User: The target is a nucleotidyltransferase from candidate phyla bacteria.

Target sequence: MNNALESITDDFNKALNRLSEALELAPTRIHKDATIQRFEFCFELSWKTIKLFLNNQGIECKSPRDCFRRAADYGLIDNPARWFDFLDARNLIAHTYNIKTADKIYKKAAIFRKNAQKLLNELKEQ

Starting nanobody, numbered sequentially: QVQLVESGGGLVQAGGSLRLSCAASGSLANVDVAGWYRQAPGKQRELVAAINRNGNIEYADSVKGRFTLSRDNAKNTVYLQMNSLKPEDTAVYYCNVLRYPNYWGQGTQVTVSS

The two are predicted to dock like this:
């Protein structure tokens, strides 16, 4: 039994639900800012869940980019380039947050939700 | 679990005023966003006003200068003061609280006659 993987996968699922709920609301500045915070948290859980899953398979990855590359090789995700785009969006939060970058991140968060749901479903099938 | 109960709706003549209240059964202290949406027959639900955790407030362009949103955390209540009402403000008004999970009230009807 792997309680650590189950626990982080549950946290990932909860974070994805919180992101989804925010995306259902009007895309105004206040709601976009709330969505972006939820995207940031959900994104961090997505790659850390991948990292723990791959580690349980004997595969180590040490960075988000490396983990997405290895996840694609393993078959957890279809396209690591798309996940690199999500990483770029996450990095804009930390370094260059303004109205233009917030709108860009919000659009990526909506795309991320769909891809993150697919990843979560794949992880549960394993 | 939080329940939201709207009150204060009704029928009013154009130019009149109404005050909507949204009473929450639990604390509003940790909500990301609280506010009001409205939905007229045959239209999509639209934002009217929202307040975030920091006290920043947004209004739809159509209601700016006429509506005032406020929050009383001690009473766990969000208010919408609606002045200079127009027939196009006629809708069901819904309270919304974004936290985990997202909460909606049952709605209160506002009808503005010309």

Expert: All structures and binding effects here come from computation rather than measurement.

User: The first candidate mutates binder glutamate 58 to leucine and asparagine 102 to histidine. Glu58 hydrogen-bonds to target Thr28 and the backbone of Arg29 and Ile30, while Asn102 has a backbone hydrogen bond with target Glu21. Does it bind more tightly than the starting template?

Expert: No, it is predicted to bind far less tightly. No reliable pose emerges, but leucine cannot make glutamate's side-chain hydrogen bonds, which may contribute.

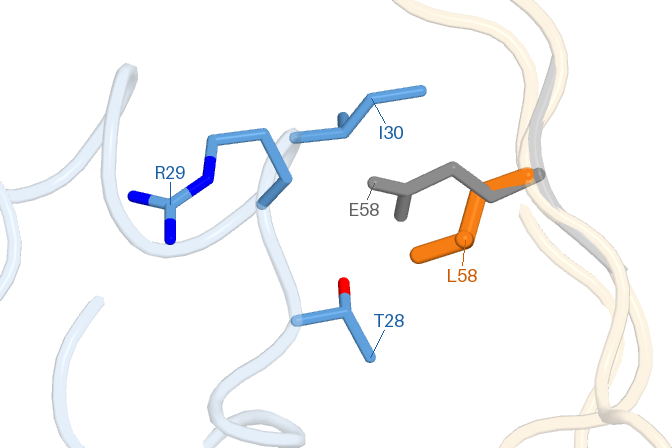
Glutamate 58 to leucine, overlaid on the template's pose near target Thr28, Arg29 and Ile30, with the old side chain gray, the new orange and target residues blue. Each close-up shows one of several predicted models, with close polar atoms joined by dashes; the text follows the consensus of the predictions, so the two can differ.

User: Binder Arg99 grazes target Glu21 and Arg38, and binder Tyr100 rests against target Arg18. Is arginine 99 to serine with tyrosine 100 to glutamate an upgrade?

Expert: Yes, a predicted upgrade, and it becomes the template. Ser99 gains a backbone hydrogen bond with Arg38, and Glu100 adds a salt bridge to its packing against Arg18. A more negative CDR3 loop plausibly suits these target arginines, though neither mutation is tested alone.

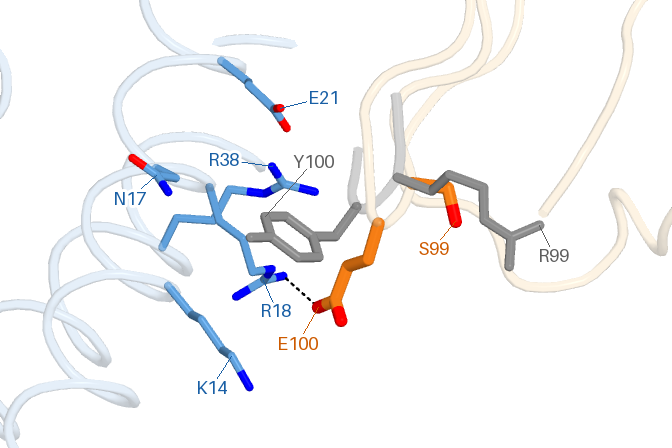
Arginine 99 to serine and tyrosine 100 to glutamate, near target Arg18, Glu21 and Arg38.

User: Binder Asn96 brushes target Leu25, and binder Leu98 nestles against target Ala22, Leu25 and Arg38. Evaluate the effect on affinity of asparagine 96 to aspartate with leucine 98 to tryptophan.

Expert: Predicted affinity decreases sharply. The new contacts are uncertain; a charge beside nonpolar Leu25 or a bulky ring in leucine's place could be responsible.

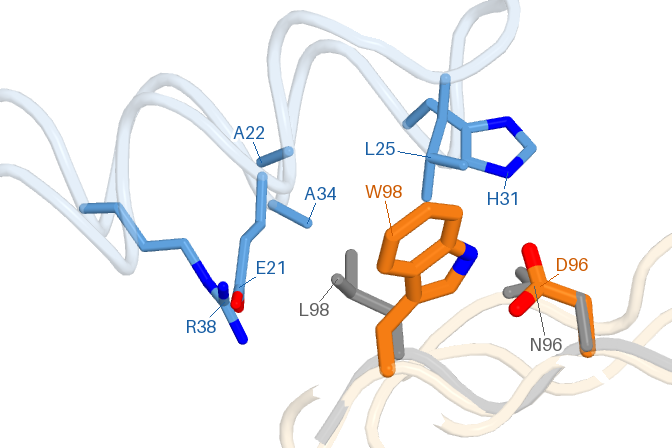
Asparagine 96 to aspartate and leucine 98 to tryptophan, overlaid on the template's pose near target Ala22, Leu25 and Arg38.

User: At the same sites, is asparagine 96 to aspartate with leucine 98 to isoleucine an upgrade or a downgrade?

Expert: A large predicted downgrade, with no dependable pose. The shared aspartate is a suspect, but isoleucine branches nearer the backbone and may also fit poorly.

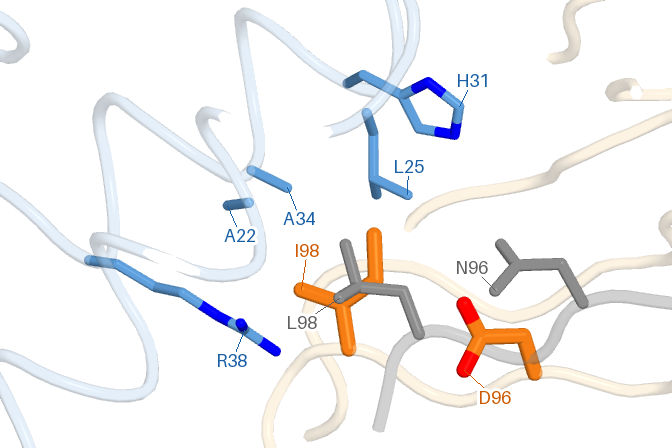
Asparagine 96 to aspartate and leucine 98 to isoleucine, near target Ala22, Leu25 and Arg38.

User: Binder Glu58 bonds to target Thr28 through Ile30, and binder Ser99 to target Arg38. How does glutamate 58 to lysine with serine 99 to threonine affect the favorability of binding?

Expert: Computed favorability goes down steeply. Thr99 keeps the backbone bond, but Lys58 retains only packing against Ile30. Lost hydrogen bonds and a positive charge near target Arg29 are likely costs.

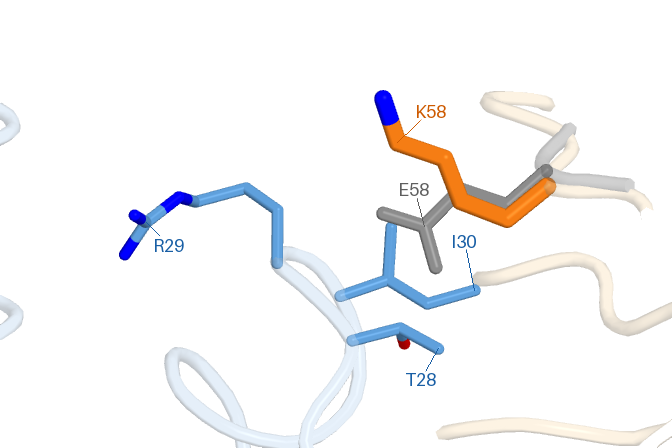
Glutamate 58 to lysine, near target Thr28, Arg29 and Ile30.

User: Take glutamate 58 to arginine, at those hydrogen bonds, with leucine 98 to methionine, against target Ala22, Leu25 and Arg38. What is the effect, in brief?

Expert: Strongly negative, as modelled. The binder cannot be placed with confidence, perhaps because arginine offers hydrogen-bond donors where glutamate offers acceptors.

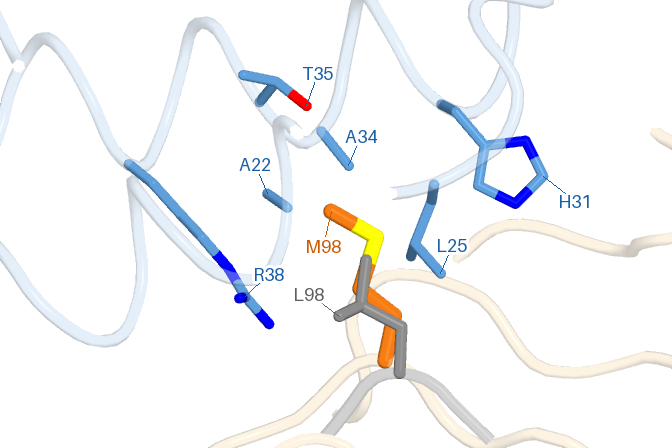
Leucine 98 to methionine, near target Ala22, Leu25 and Arg38.

User: Binder Asn52 leans on target Ile30, while binder Asn96 hardly reaches target Leu25. Does asparagine 52 to methionine with asparagine 96 to tyrosine tighten binding?

Expert: No, binding is expected to be much weaker. Both replacements are larger and might crowd the interface, but there is no trustworthy pose to confirm that.

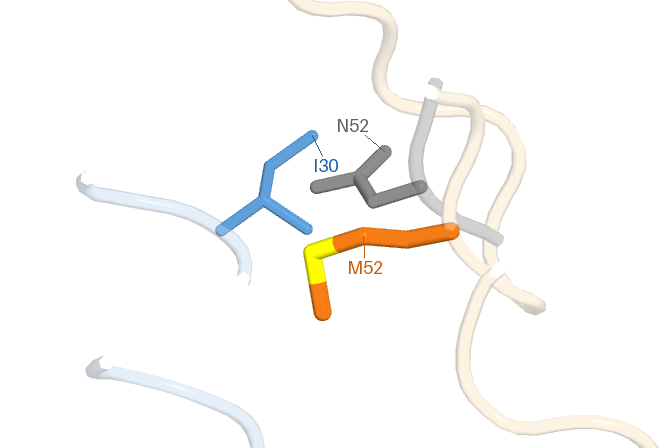
Asparagine 52 to methionine, beside target Ile30.

User: Binder Val33 contacts target Ile30 and His31, adjoining the stretch held by binder Glu58. Is valine 33 to aspartate with glutamate 58 to tyrosine an upgrade?

Expert: No, it is a severe predicted downgrade, with the pose unresolved. It probably puts a charge against hydrophobic Ile30 while disrupting glutamate's hydrogen bonds.

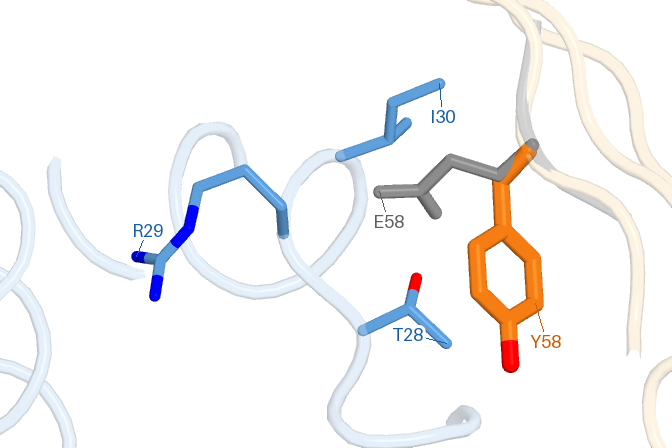
Glutamate 58 to tyrosine, overlaid on the template's pose near target Thr28, Arg29 and Ile30.

User: At those same contacts, evaluate valine 33 to isoleucine with glutamate 58 to threonine.

Expert: Computed affinity decreases greatly, and no clear binding mode appears. Threonine may be too short to reach glutamate's partners, although isoleucine's extra bulk could also matter.

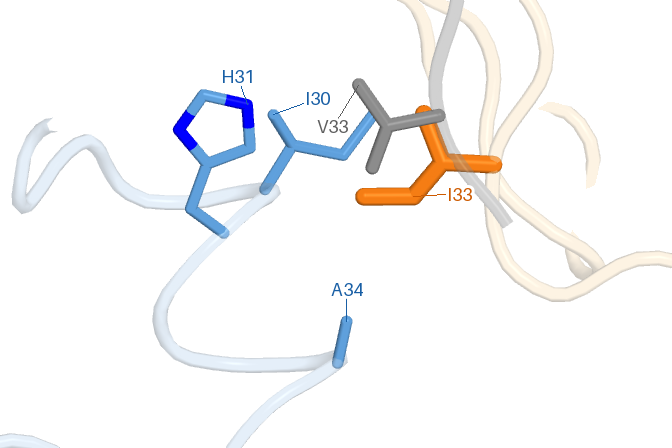
Valine 33 to isoleucine, near target Ile30, His31 and Ala34.

User: Binder Asn52 touches target Ile30, and binder Ser99 bonds with target Arg38. Is asparagine 52 to isoleucine with serine 99 to tryptophan an upgrade or a downgrade?

Expert: A major downgrade in the prediction. The pose is too uncertain for contacts to explain why.

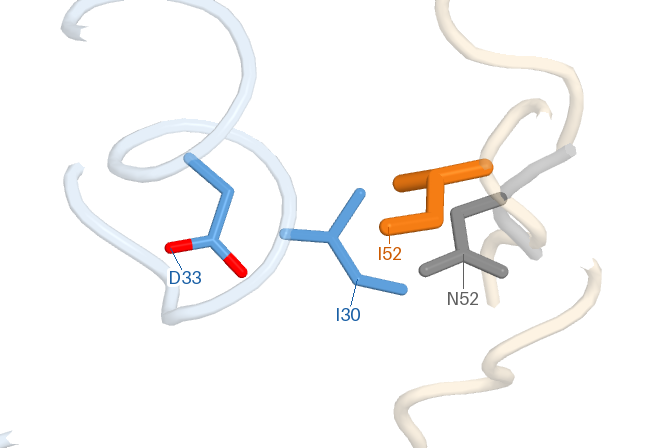
Asparagine 52 to isoleucine, near target Ile30 and Asp33.

User: Binder Asp32 forms a salt bridge with target Arg38, and binder Asn96 skims target Leu25. How does favorability respond to aspartate 32 to glutamate with asparagine 96 to leucine?

Expert: It is predicted to fall a long way, with no settled pose. Glutamate preserves the charge, so its added length or the change at 96 may be the problem.

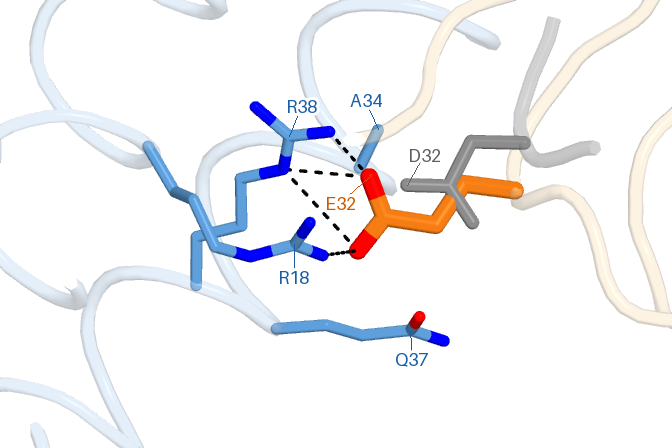
Aspartate 32 to glutamate, near target Arg18, Gln37 and Arg38.

User: Binder Pro101 scarcely meets target Glu21, which binder Asn102 engages through packing and a backbone bond. What is the effect of proline 101 to serine with asparagine 102 to leucine?

Expert: Positive, by prediction, and this becomes the template. Leu102 keeps those contacts and also reaches target Glu24 and Leu25, while Ser101 stays peripheral. Binder Leu98 gains contact with Glu21, but binder Glu100 loses its packing and salt bridge with target Arg18. Broader nonpolar coverage of the helix may outweigh that loss.

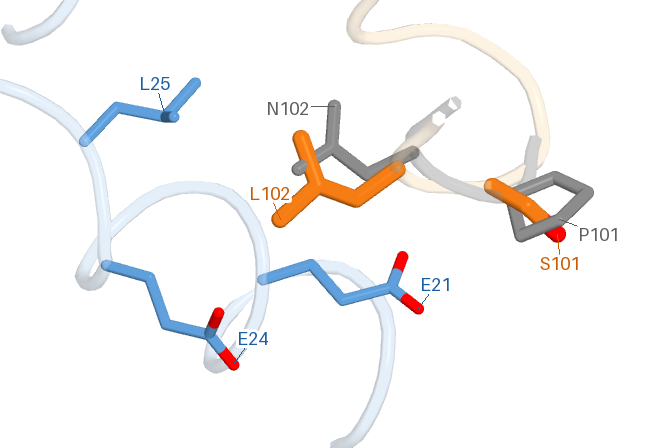
Proline 101 to serine and asparagine 102 to leucine, near target Glu21, Glu24 and Leu25.

User: Binder Glu100 now only grazes target Arg18 and Glu21, while binder Leu102 covers target Glu21, Glu24 and Leu25. Does glutamate 100 to arginine with leucine 102 to phenylalanine tighten binding?

Expert: No, modelled binding is far weaker. Arg100 gains a backbone bond with Arg18, but Phe102 holds only Glu21, and binder Leu98 loses target Glu21, Ala22 and Leu25. The ring or the added positive charge may unseat the loop.

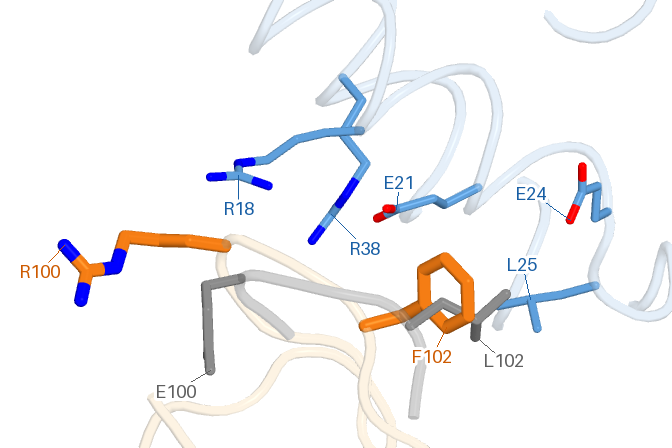
Glutamate 100 to arginine and leucine 102 to phenylalanine, near target Arg18, Glu21 and Leu25.

User: Binder Asn54 has no lasting target contact, and binder Asn56 just brushes target Ile30. Is asparagine 54 to aspartate with asparagine 56 to aspartate an upgrade?

Expert: No, it is a predicted sideways move, so the template stays. Neither aspartate gains contacts, suggesting that these charges sit too far out to matter much.

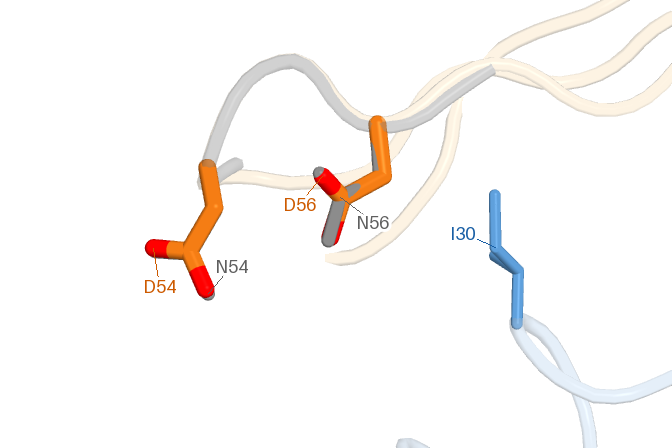
Asparagine 54 to aspartate and asparagine 56 to aspartate, with target Ile30.

User: Binder Glu58 holds target Thr28 through Ile30, and binder Leu98 meets target Glu21, Ala22, Leu25 and Arg38. Evaluate glutamate 58 to threonine with leucine 98 to tryptophan.

Expert: Expected affinity drops heavily. No convincing pose forms, plausibly because a polar anchor and a hydrophobic one are disturbed together.

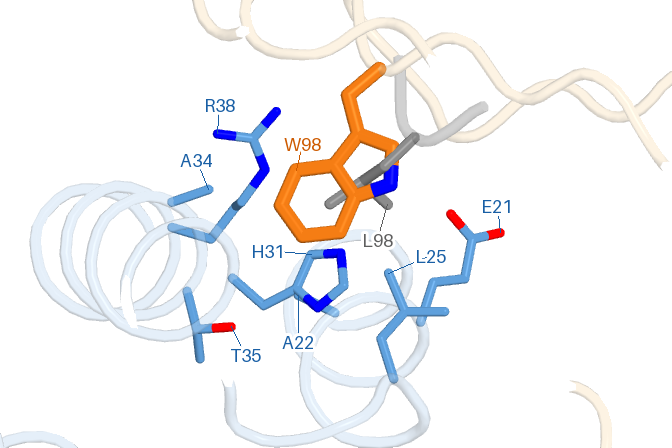
Leucine 98 to tryptophan, near target Glu21, Ala22, Leu25 and Arg38.

User: Consider glutamate 58 to methionine, at the same hydrogen bonds, with leucine 102 to asparagine, over target Glu21, Glu24 and Leu25. Upgrade or downgrade?

Expert: A large computed downgrade. Met58 touches target Thr28 and Ile30 without hydrogen bonds, and Asn102 keeps only its Glu21 contacts. Both losses probably contribute.

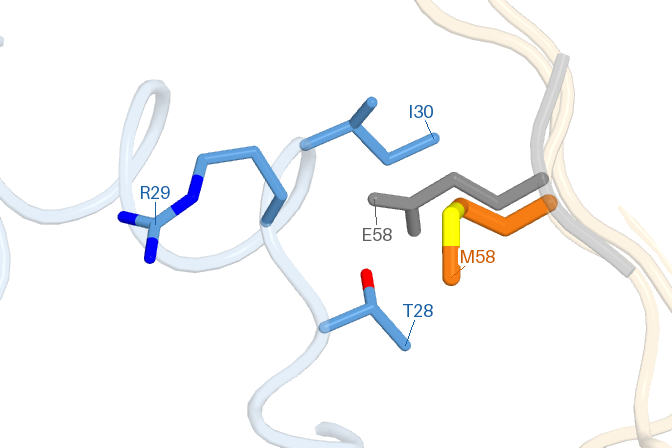
Glutamate 58 to methionine, near target Thr28, Arg29 and Ile30.

User: Binder Ile51 lightly contacts target Ile30, and binder Leu102 spans target Glu21, Glu24 and Leu25. How does isoleucine 51 to phenylalanine with leucine 102 to alanine affect favorability?

Expert: Predicted favorability plunges, and the binder's placement is unclear. Alanine likely sacrifices leucine's packing, while phenylalanine might distort CDR2.

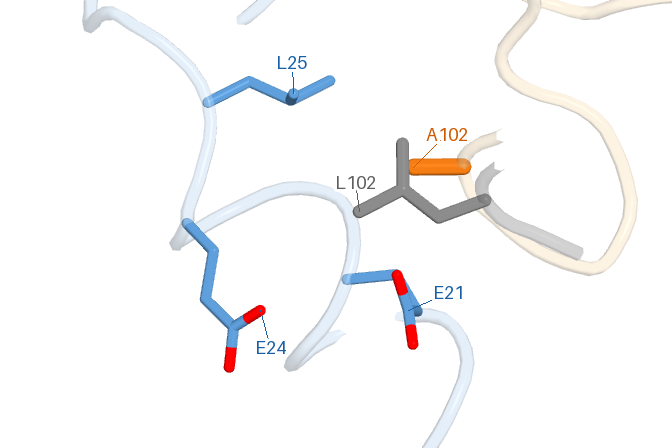
Leucine 102 to alanine, near target Glu21, Glu24 and Leu25.

User: Binder Asn52 rests on target Ile30, and binder Leu98 on target Glu21, Ala22, Leu25 and Arg38. What is the effect of asparagine 52 to serine with leucine 98 to tryptophan?

Expert: Strongly negative, as computed. Ser52 keeps Ile30, and Trp98 trades Glu21 for target His31 and Ala34. However, binder Tyr37 loses its hydrogen bond and packing with target Ala26, and binder Leu102 loses its backbone bond with Glu21. The larger ring may wedge neighboring contacts apart.

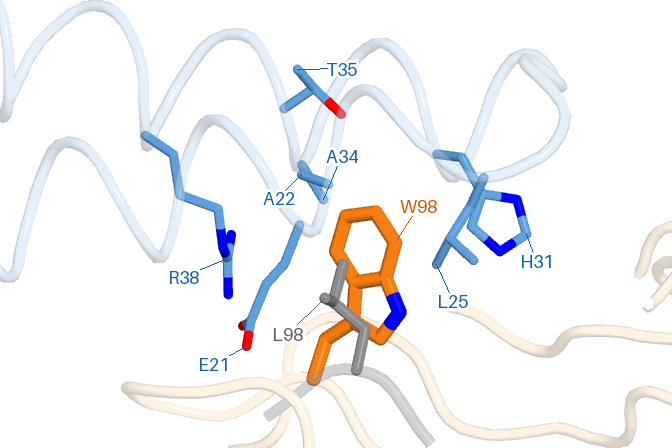
Leucine 98 to tryptophan, near target Leu25, His31, Ala34 and Arg38.

User: Which design is best overall?

Expert: The one carrying arginine 99 to serine, tyrosine 100 to glutamate, proline 101 to serine and asparagine 102 to leucine. It is predicted to bind far better than the start, with a confidently modelled interface.

Final sequence: QVQLVESGGGLVQAGGSLRLSCAASGSLANVDVAGWYRQAPGKQRELVAAINRNGNIEYADSVKGRFTLSRDNAKNTVYLQMNSLKPEDTAVYYCNVLSESLYWGQGTQVTVSS

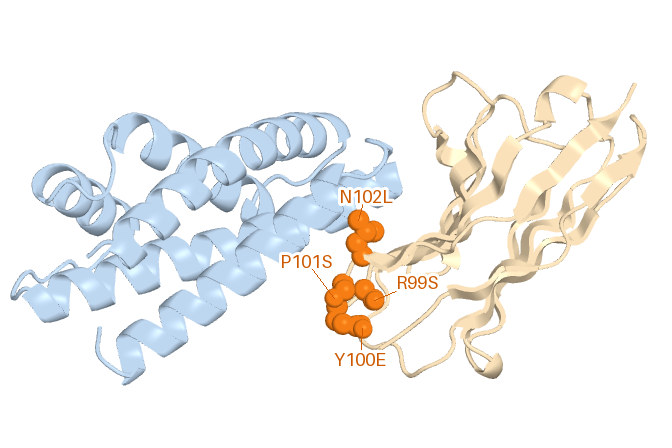
The final complex, with the target pale blue, the binder pale orange and the mutated side chains as orange spheres.

User: What does this target want from a binder?

Expert: The predictions favor glutamate at binder position 58, accepting hydrogen bonds from target Thr28 and the backbone of Arg29 and Ile30. They also favor leucines at binder positions 98 and 102, giving medium-sized hydrophobic cover around target Glu21 and Leu25. Target Arg38 is met by the binder's short, acidic Asp32 and a backbone bond involving small Ser99.

Binder Val33 and Asn52 cover target Ile30. The framework contributes too: binder Tyr37 bonds to target Ala26 and His31, binder Leu47 meets target Thr28 and His31, and binder Trp104 lies against target Leu25.

The predictions disfavor replacing binder Glu58 or Leu98, even conservatively at 98, or exchanging Leu102 for something smaller, polar or aromatic. Candidates altering binder positions 32, 33, 52 or 96 also fare badly, whereas aspartates at 54 and 56 make little difference. Since every candidate pairs mutations, these preferences for individual positions remain inferences.